# Nanobody variants against a Leptospira nuclear transport factor 2 family protein

The target is a nuclear transport factor 2 family protein from Leptospira.

Target sequence: MSAYKQIIETYLNLLSDFVIEREKFETILHSEIEQTEYPNALTKAIIVSDFEKLMLRMPAGKNLLKKQSFRVTGYIEKENTAIVEADWEAIVKSDLGPFKTDQVLKAYFCMIFEFKENKIFRQKNYDCFEPFV

Starting nanobody, numbered sequentially along the chain: QLQLVESGGGLVQAGGSMRLSCAASGTYNILTMGWHRQAPGKQRELVARIVLGYASYDDSVKGRFTISRDNTKNTVYLQMNSLKVEDTAVYYCAASEIIIPLDTDDPLYYWGQGTQVTVSS

Computed backbone of the complex, before any changes:
Amino acid sequence: MSAYKQIIETYLNLLSDFVIEREKFETILHSEIEQTEYPNALTKAIIVSDFEKLMLRMPAGKNLLKKQSFRVTGYIEKENTAIVEADWEAIVKSDLGPFKTDQVLKAYFCMIFEFKENKIFRQKNYDCFEPFV
Amino acid sequence: QLQLVESGGGLVQAGGSMRLSCAASGTYNILTMGWHRQAPGKQRELVARIVLGYASYDDSVKGRFTISRDNTKNTVYLQMNSLKVEDTAVYYCAASEIIIPLDTDDPLYYWGQGTQVTVSS
């Protein structure tokens, strides 16, 4: 398994475990990381986050979800770039907006990672959510 | 920084109506918007919230207040009908770029400066 694939799997596990400790992310995310989330059912405009904003956003997952998981279904790597396809599934923690307690959410993610100094330097997310209403 | 600007407050007779507006500045992707209020000597309380187009209300205002949103302007409105003296408060707009089950301490939940609504008998 490539070093890049191992770093990506560590990252997805940190997300699945709702890890919020900054130190855990510093080992795999470059300090100058830029993550871009393109519009989808939850995000109506492009969201760009640096390291600080990512850390501020980490607690939100646990506040909204009882559980989430990623299942890698595809992987392609070339030079400093990796493309990951993953099935995402989550369970809603409590009623909020259109979401109901124990509702199962599903999505199909395409994530494009660029590496620098063996850390995630750029990330682009194309998240295709199944309808939830 | 995300900035929220409220407008529309003032003095109104009981039984009357009033509409509050709140515009979010910039190009921020706002997923949660809402209204809270604080009467003198009381704690701030949630009045109405809209998350992904879904509205929810405190029981004390159901049927009288309506929250709505213009997504093209990142603007939320609170239409207040059948106003009562007990609705007198400072009304605060709130917003977040994420879907969160909000409390007042969340660093990603931003507040306006507030607008006074006074309902006279």

Every structure and outcome here comes from computational prediction, with no assay behind it.

## 1. D106Y and L108Y

Together, the CDR3 edits D106Y and L108Y are expected to reduce affinity sharply. In the starting design, binder L108 rests against target helix residues L56 and R57, while binder D106 only grazes target N63. The variant has no reliable modelled pose. Two aromatic rings may be too bulky beside this helix, though neither edit can be singled out. The starting design remains the parent.

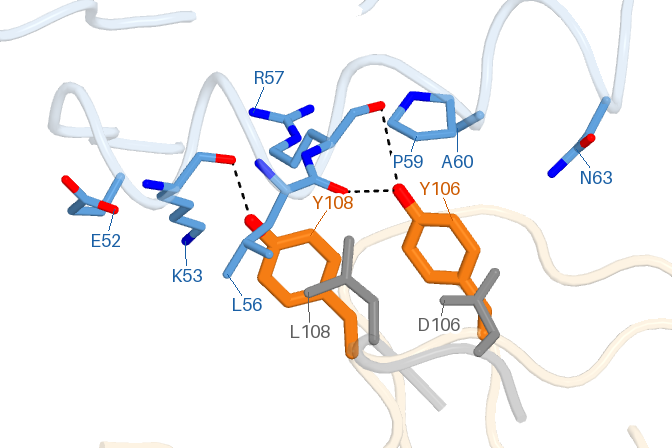
D106Y and L108Y are shown with target E52, K53, L56, R57, P59, A60 and N63, with old side chains gray, new ones orange and target residues blue. In every panel, a dashed line is a polar contact in that particular model; only those that persist from model to model count as bonds in the text.

## 2. Y54A and P101L

Pairing Y54A in CDR2 with P101L in CDR3 is expected to reduce affinity greatly. Binder Y54 covers target G97, P98 and V133, and binder P101 meets target N63 and L96. The variant cannot be placed with confidence. Alanine gives up a broad aromatic surface, and leucine removes proline's backbone constraint, so either could be responsible. Both edits are dropped.

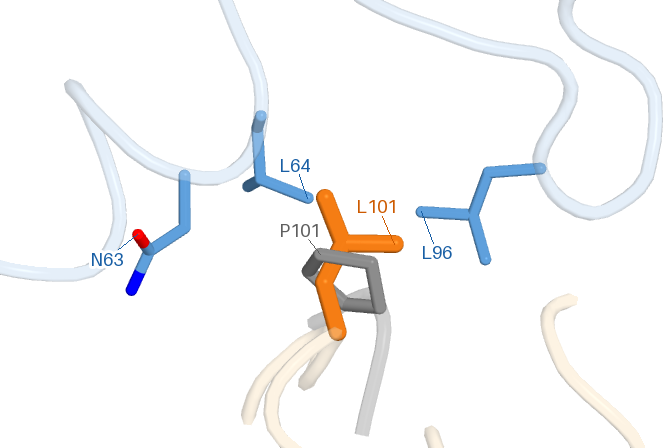
P101L is shown with target N63, L64 and L96.

## 3. N29Q and V51Y

With N29Q in CDR1 and V51Y in CDR2, a large reduction in affinity is expected. Binder N29 lies against target K44 and A45 and hydrogen-bonds to the K44 backbone, while binder V51 sits on target G97. No dependable pose emerges. Glutamine may overreach the backbone, or tyrosine may crowd the close approach to glycine. The parent stands.

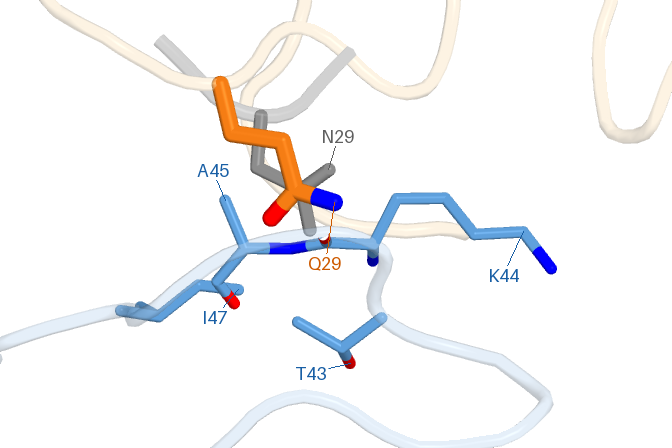
N29Q is shown with target T43, K44, A45 and I47.

## 4. L31K and I98V

L31K in CDR1 and I98V in CDR3 are together expected to enhance affinity. Binder L31 offers only nonpolar contact with target L42, whereas K31 hydrogen-bonds to the L42 backbone and to target T43, against which it also rests. Lysine's long chain and terminal amine plausibly suit this loop's oxygen atoms.

Binder V98 settles against target R57 and A60, which I98 only skims. Elsewhere, binder E97 gains a salt bridge to target R57, and binder I100 replaces P101 against target N63. Either edit could contribute, and both pass into the new parent.

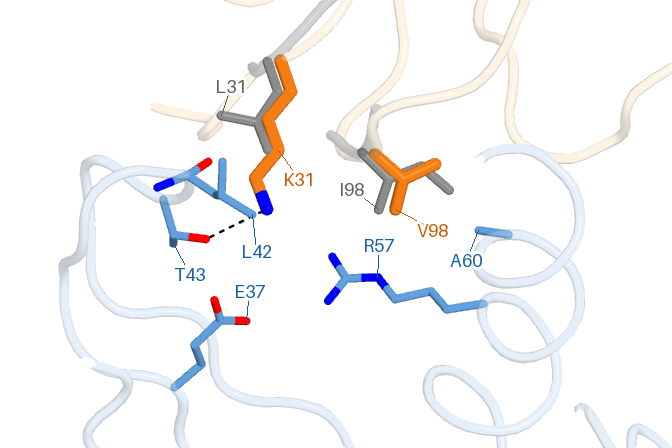
L31K and I98V are shown with target E37, L42, T43, R57 and A60.

## 5. N29T and L108I

The edits N29T and L108I leave expected affinity about the same. In the current parent, binder N29 touches target I47, and threonine does likewise. Binder I108 keeps leucine's contacts with target L56 and R57. Similar size and polarity may explain the tolerance. Binder E97 loses its salt bridge to target R57, and binder K31 comes near that arginine's like charge, without an evident net cost. Neither edit is kept.

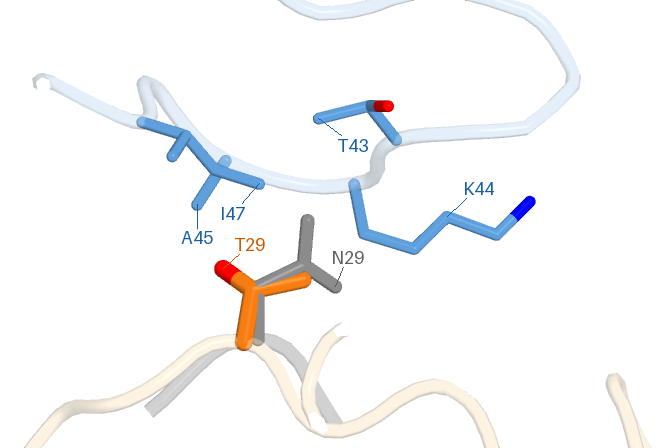
N29T is shown with target T43, K44, A45 and I47.

## 6. N29L and I99V

This step combines N29L with I99V in CDR3 and is expected to reduce affinity. Binder I99 occupies a hydrophobic patch formed by target L42, L64, L96 and F99. The shorter valine no longer reaches L42, and binder I100 loses target N63. Binder L29 adds contact with target T43 and K44, and binder V51 with L96. Underfilling the patch may outweigh those additions, although N29L could carry its own cost. The parent is retained.

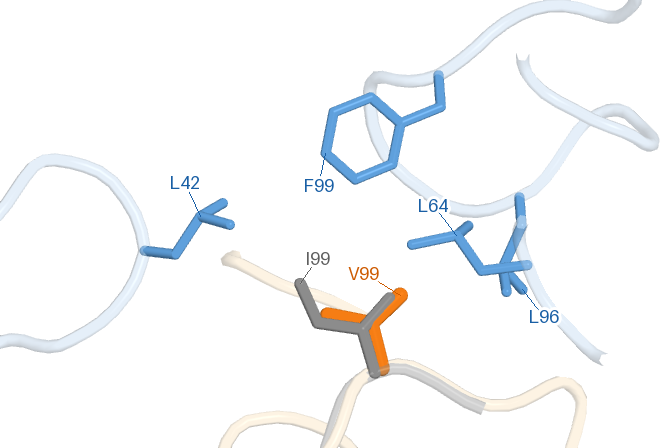
I99V is shown with target L42, L64, L96 and F99.

## 7. I99Y and I100L

The neighboring edits I99Y and I100L are expected to reduce affinity. Binder Y99 keeps target L42 and L64 and hydrogen-bonds to the L42 backbone, but gives up target L96 and F99. Binder I100 rests on target A60 and N63, whereas L100 merely brushes N63 and L96.

The salt bridge from binder E97 to target R57 also disappears, while binder V51 and P101 pick up target L96 and N63, respectively. The gains apparently do not repay the losses, and both edits are set aside.

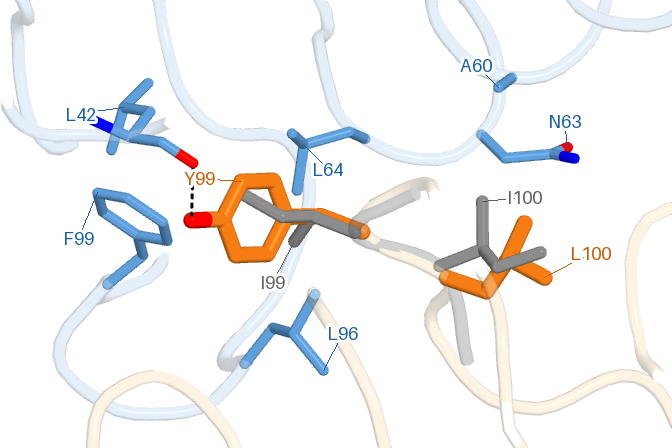
I99Y and I100L are shown with target L42, A60, N63, L64, L96 and F99.

## 8. I100N and P107A

Making I100N and P107A in CDR3 is expected to reduce affinity steeply. In the parent, binder I100 lies along the target helix at A60 and N63, and binder P107 has only glancing contact with target L56. The variant's placement is uncertain. Asparagine removes nonpolar surface, while losing proline may loosen the loop even though it contributes little direct contact. The parent is unchanged.

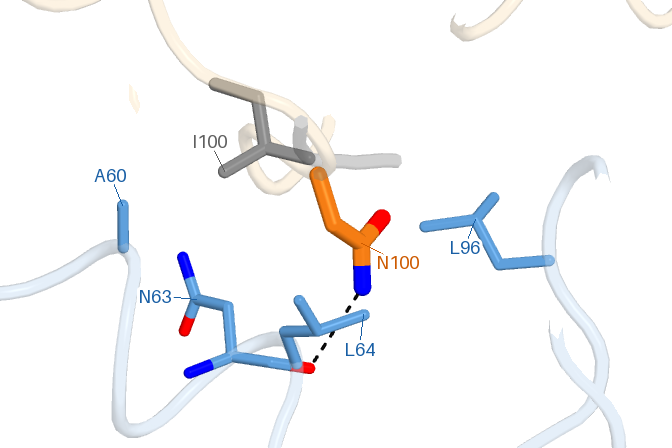
I100N is shown with target A60, N63, L64 and L96.

## 9. K31E and V51S

For K31E with V51S, expected affinity falls far below the parent's. No trustworthy pose is available to compare. Charged glutamate cannot donate hydrogen bonds as binder K31 can to the target L42 backbone and T43, and serine offers less surface than binder V51 against target G97. Either loss could matter, and neither edit goes forward.

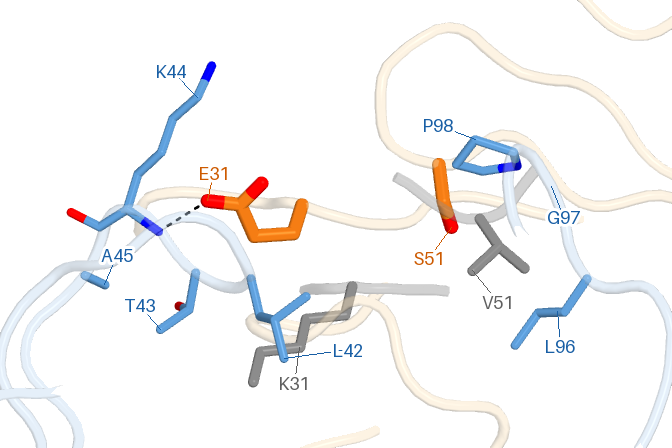
K31E and V51S are shown with target L42, T43, K44, A45, L96, G97 and P98.

## 10. L108D

On its own, L108D is expected to reduce affinity. Binder L108 leans on target L56 and R57, but aspartate scarcely reaches L56 and forms no salt bridge with the arginine. Binder I100 also loses target N63. A short, charged side chain probably pays to shed water here and gets little contact in return. The parent keeps leucine.

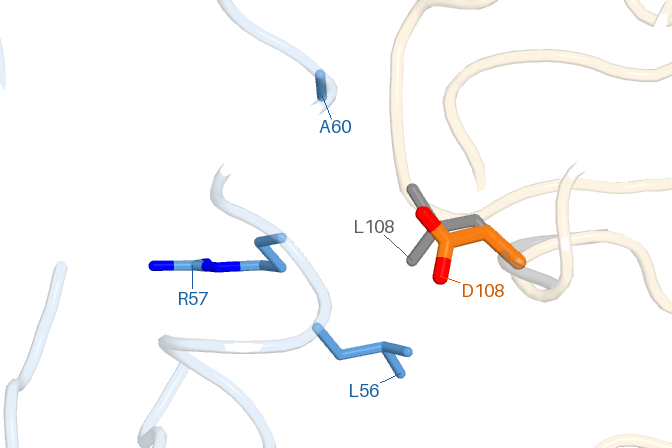
L108D is shown with target L56, R57 and A60.

## 11. P101H and L108N

Introducing P101H and L108N is expected to leave affinity essentially unchanged. Binder H101 keeps proline's contact with target L96 and adds N63 and S94, with a backbone hydrogen bond to N63 and another hydrogen bond to S94. Binder N108 loses target R57 but stays against L56, hydrogen-bonding to its backbone. Binder V51 gains target L96.

The new bonds may simply replace those these polar groups would make with water, or the edits may offset each other. The parent stays as it is.

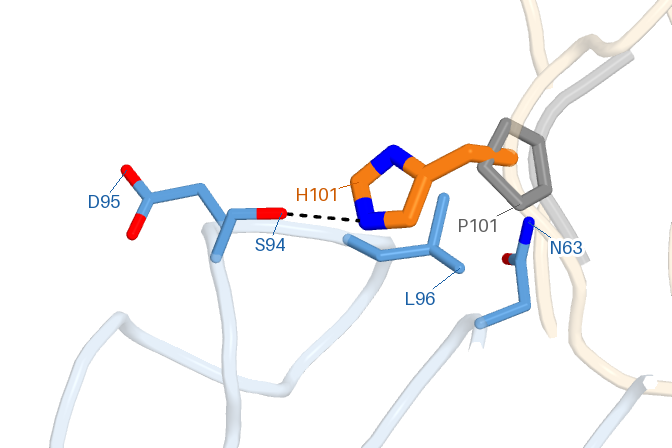
P101H is shown with target N63, S94, D95 and L96.

## 12. L52V and D106E

L52V in CDR2, combined with D106E in CDR3, is expected to reduce affinity by a wide margin. Binder L52 nestles against target P98 and F99, whereas binder D106 hardly meets target N63. The variant yields no convincing pose. Shortening a well-placed leucine seems the likelier cause, but this step does not separate the edits. Both are discarded.

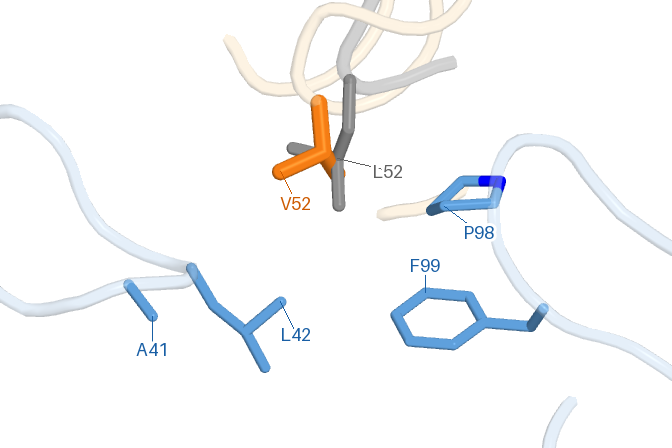
L52V is shown with target A41, L42, P98 and F99.

## 13. Y28D and I99F

With Y28D in CDR1 and I99F in CDR3, enhanced affinity is expected. Binder F99 contacts target L42, L64 and F99 but lets go of L96. Binder D28 lightly brushes target A45 and I47, where Y28 has no consistent contact.

Nearby, binder V51 gains target L96 and binder L52 gains target F132. Binder K31 stops packing against target T43, and binder P101 leaves L96. Phenylalanine may fill the hydrophobic patch well without having to accommodate tyrosine's hydroxyl, though Y28D may share the credit. Both edits enter the parent.

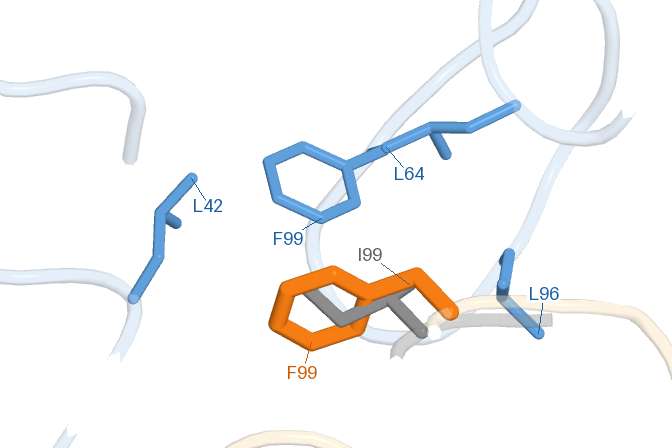
I99F is shown with target L42, L64, L96 and F99.

## 14. R49Y and V51L

The CDR2 edits R49Y and V51L are expected to reduce affinity. Binder Y49 keeps arginine's contact with target L96 and adds a hydrogen bond to the target G97 backbone. Binder L51 retains L96 but loses the contact that valine makes with G97. The larger residue may fit this loop less closely, or removing arginine may be costly. Neither edit is adopted.

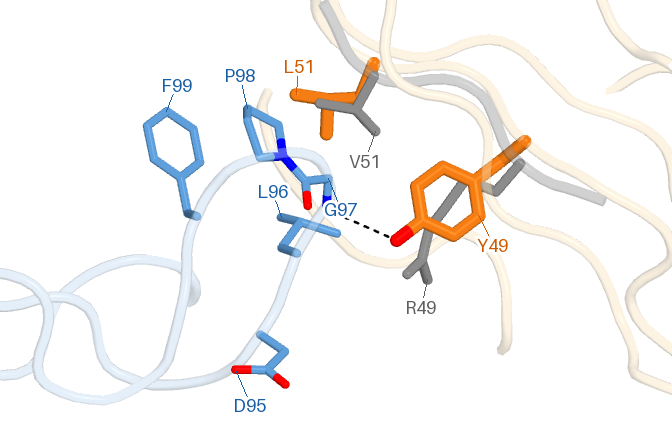
R49Y and V51L are shown with target D95, L96, G97, P98 and F99.

## 15. Y109V

The single CDR3 edit Y109V is expected to enhance affinity. Neither tyrosine nor valine touches the target consistently, so direct contacts do not explain the result. Binder K31 regains its packing against target T43, which could reflect an indirect shift in the loops. V109 is carried forward.

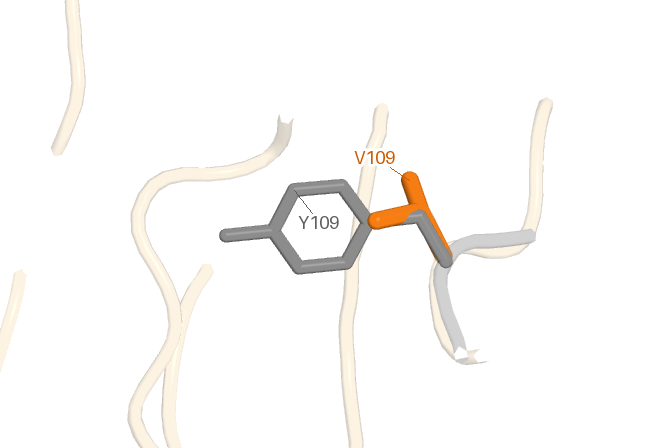
Y109V is shown with no target residue close enough to be drawn.

## The resulting design

The best design is the variant from step 15, carrying Y28D, L31K, I98V, I99F and Y109V. Its interface is confidently modelled, and the edits together are expected to enhance affinity greatly over the start.

Final sequence: QLQLVESGGGLVQAGGSMRLSCAASGTDNIKTMGWHRQAPGKQRELVARIVLGYASYDDSVKGRFTISRDNTKNTVYLQMNSLKVEDTAVYYCAASEVFIPLDTDDPLVYWGQGTQVTVSS

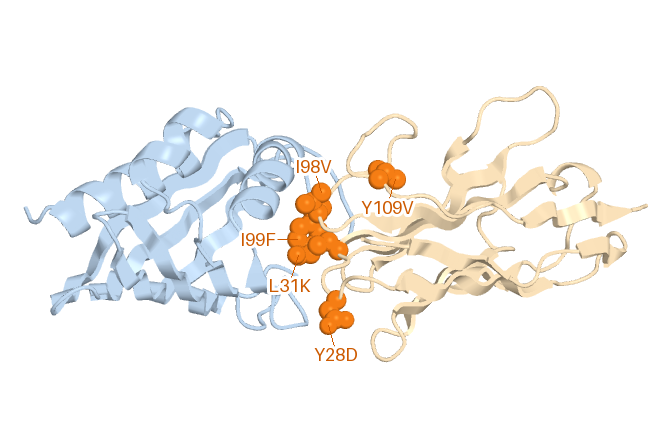
The whole final complex is shown with the target pale blue, the binder pale orange and the side chains that differ from the start as orange spheres.

## What this target wants from a binder

The predictions favor a largely hydrophobic interface supported by well-placed polar contacts. Most edits come in pairs, so preferences at single positions are mainly inferences.

In CDR3, they favor phenylalanine at binder position 99 against target L42, L64 and F99. Aliphatic binder residues V98, I100 and L108 line the target helix from L56 to N63, and acidic E97 pairs with target R57. Valine is preferred to tyrosine at binder position 109, apparently indirectly.

In CDR1, the favored design has lysine at position 31, a long hydrogen-bond donor facing target L42 and T43. In CDR2, it keeps R49, compact V51, longer L52 and aromatic Y54, which together cover the target loop from L96 to F99 and reach target F132 and V133.

The clearest binder edit to avoid is aspartate at 108, although isoleucine and asparagine there are tolerated in their pairings. The predictions also disfavor variants that reverse the charge at 31, replace V51, shorten L52 or Y54, put valine or tyrosine at 99, or alter I100. An added hydrogen bond does not assure higher predicted affinity when close packing is lost along with it.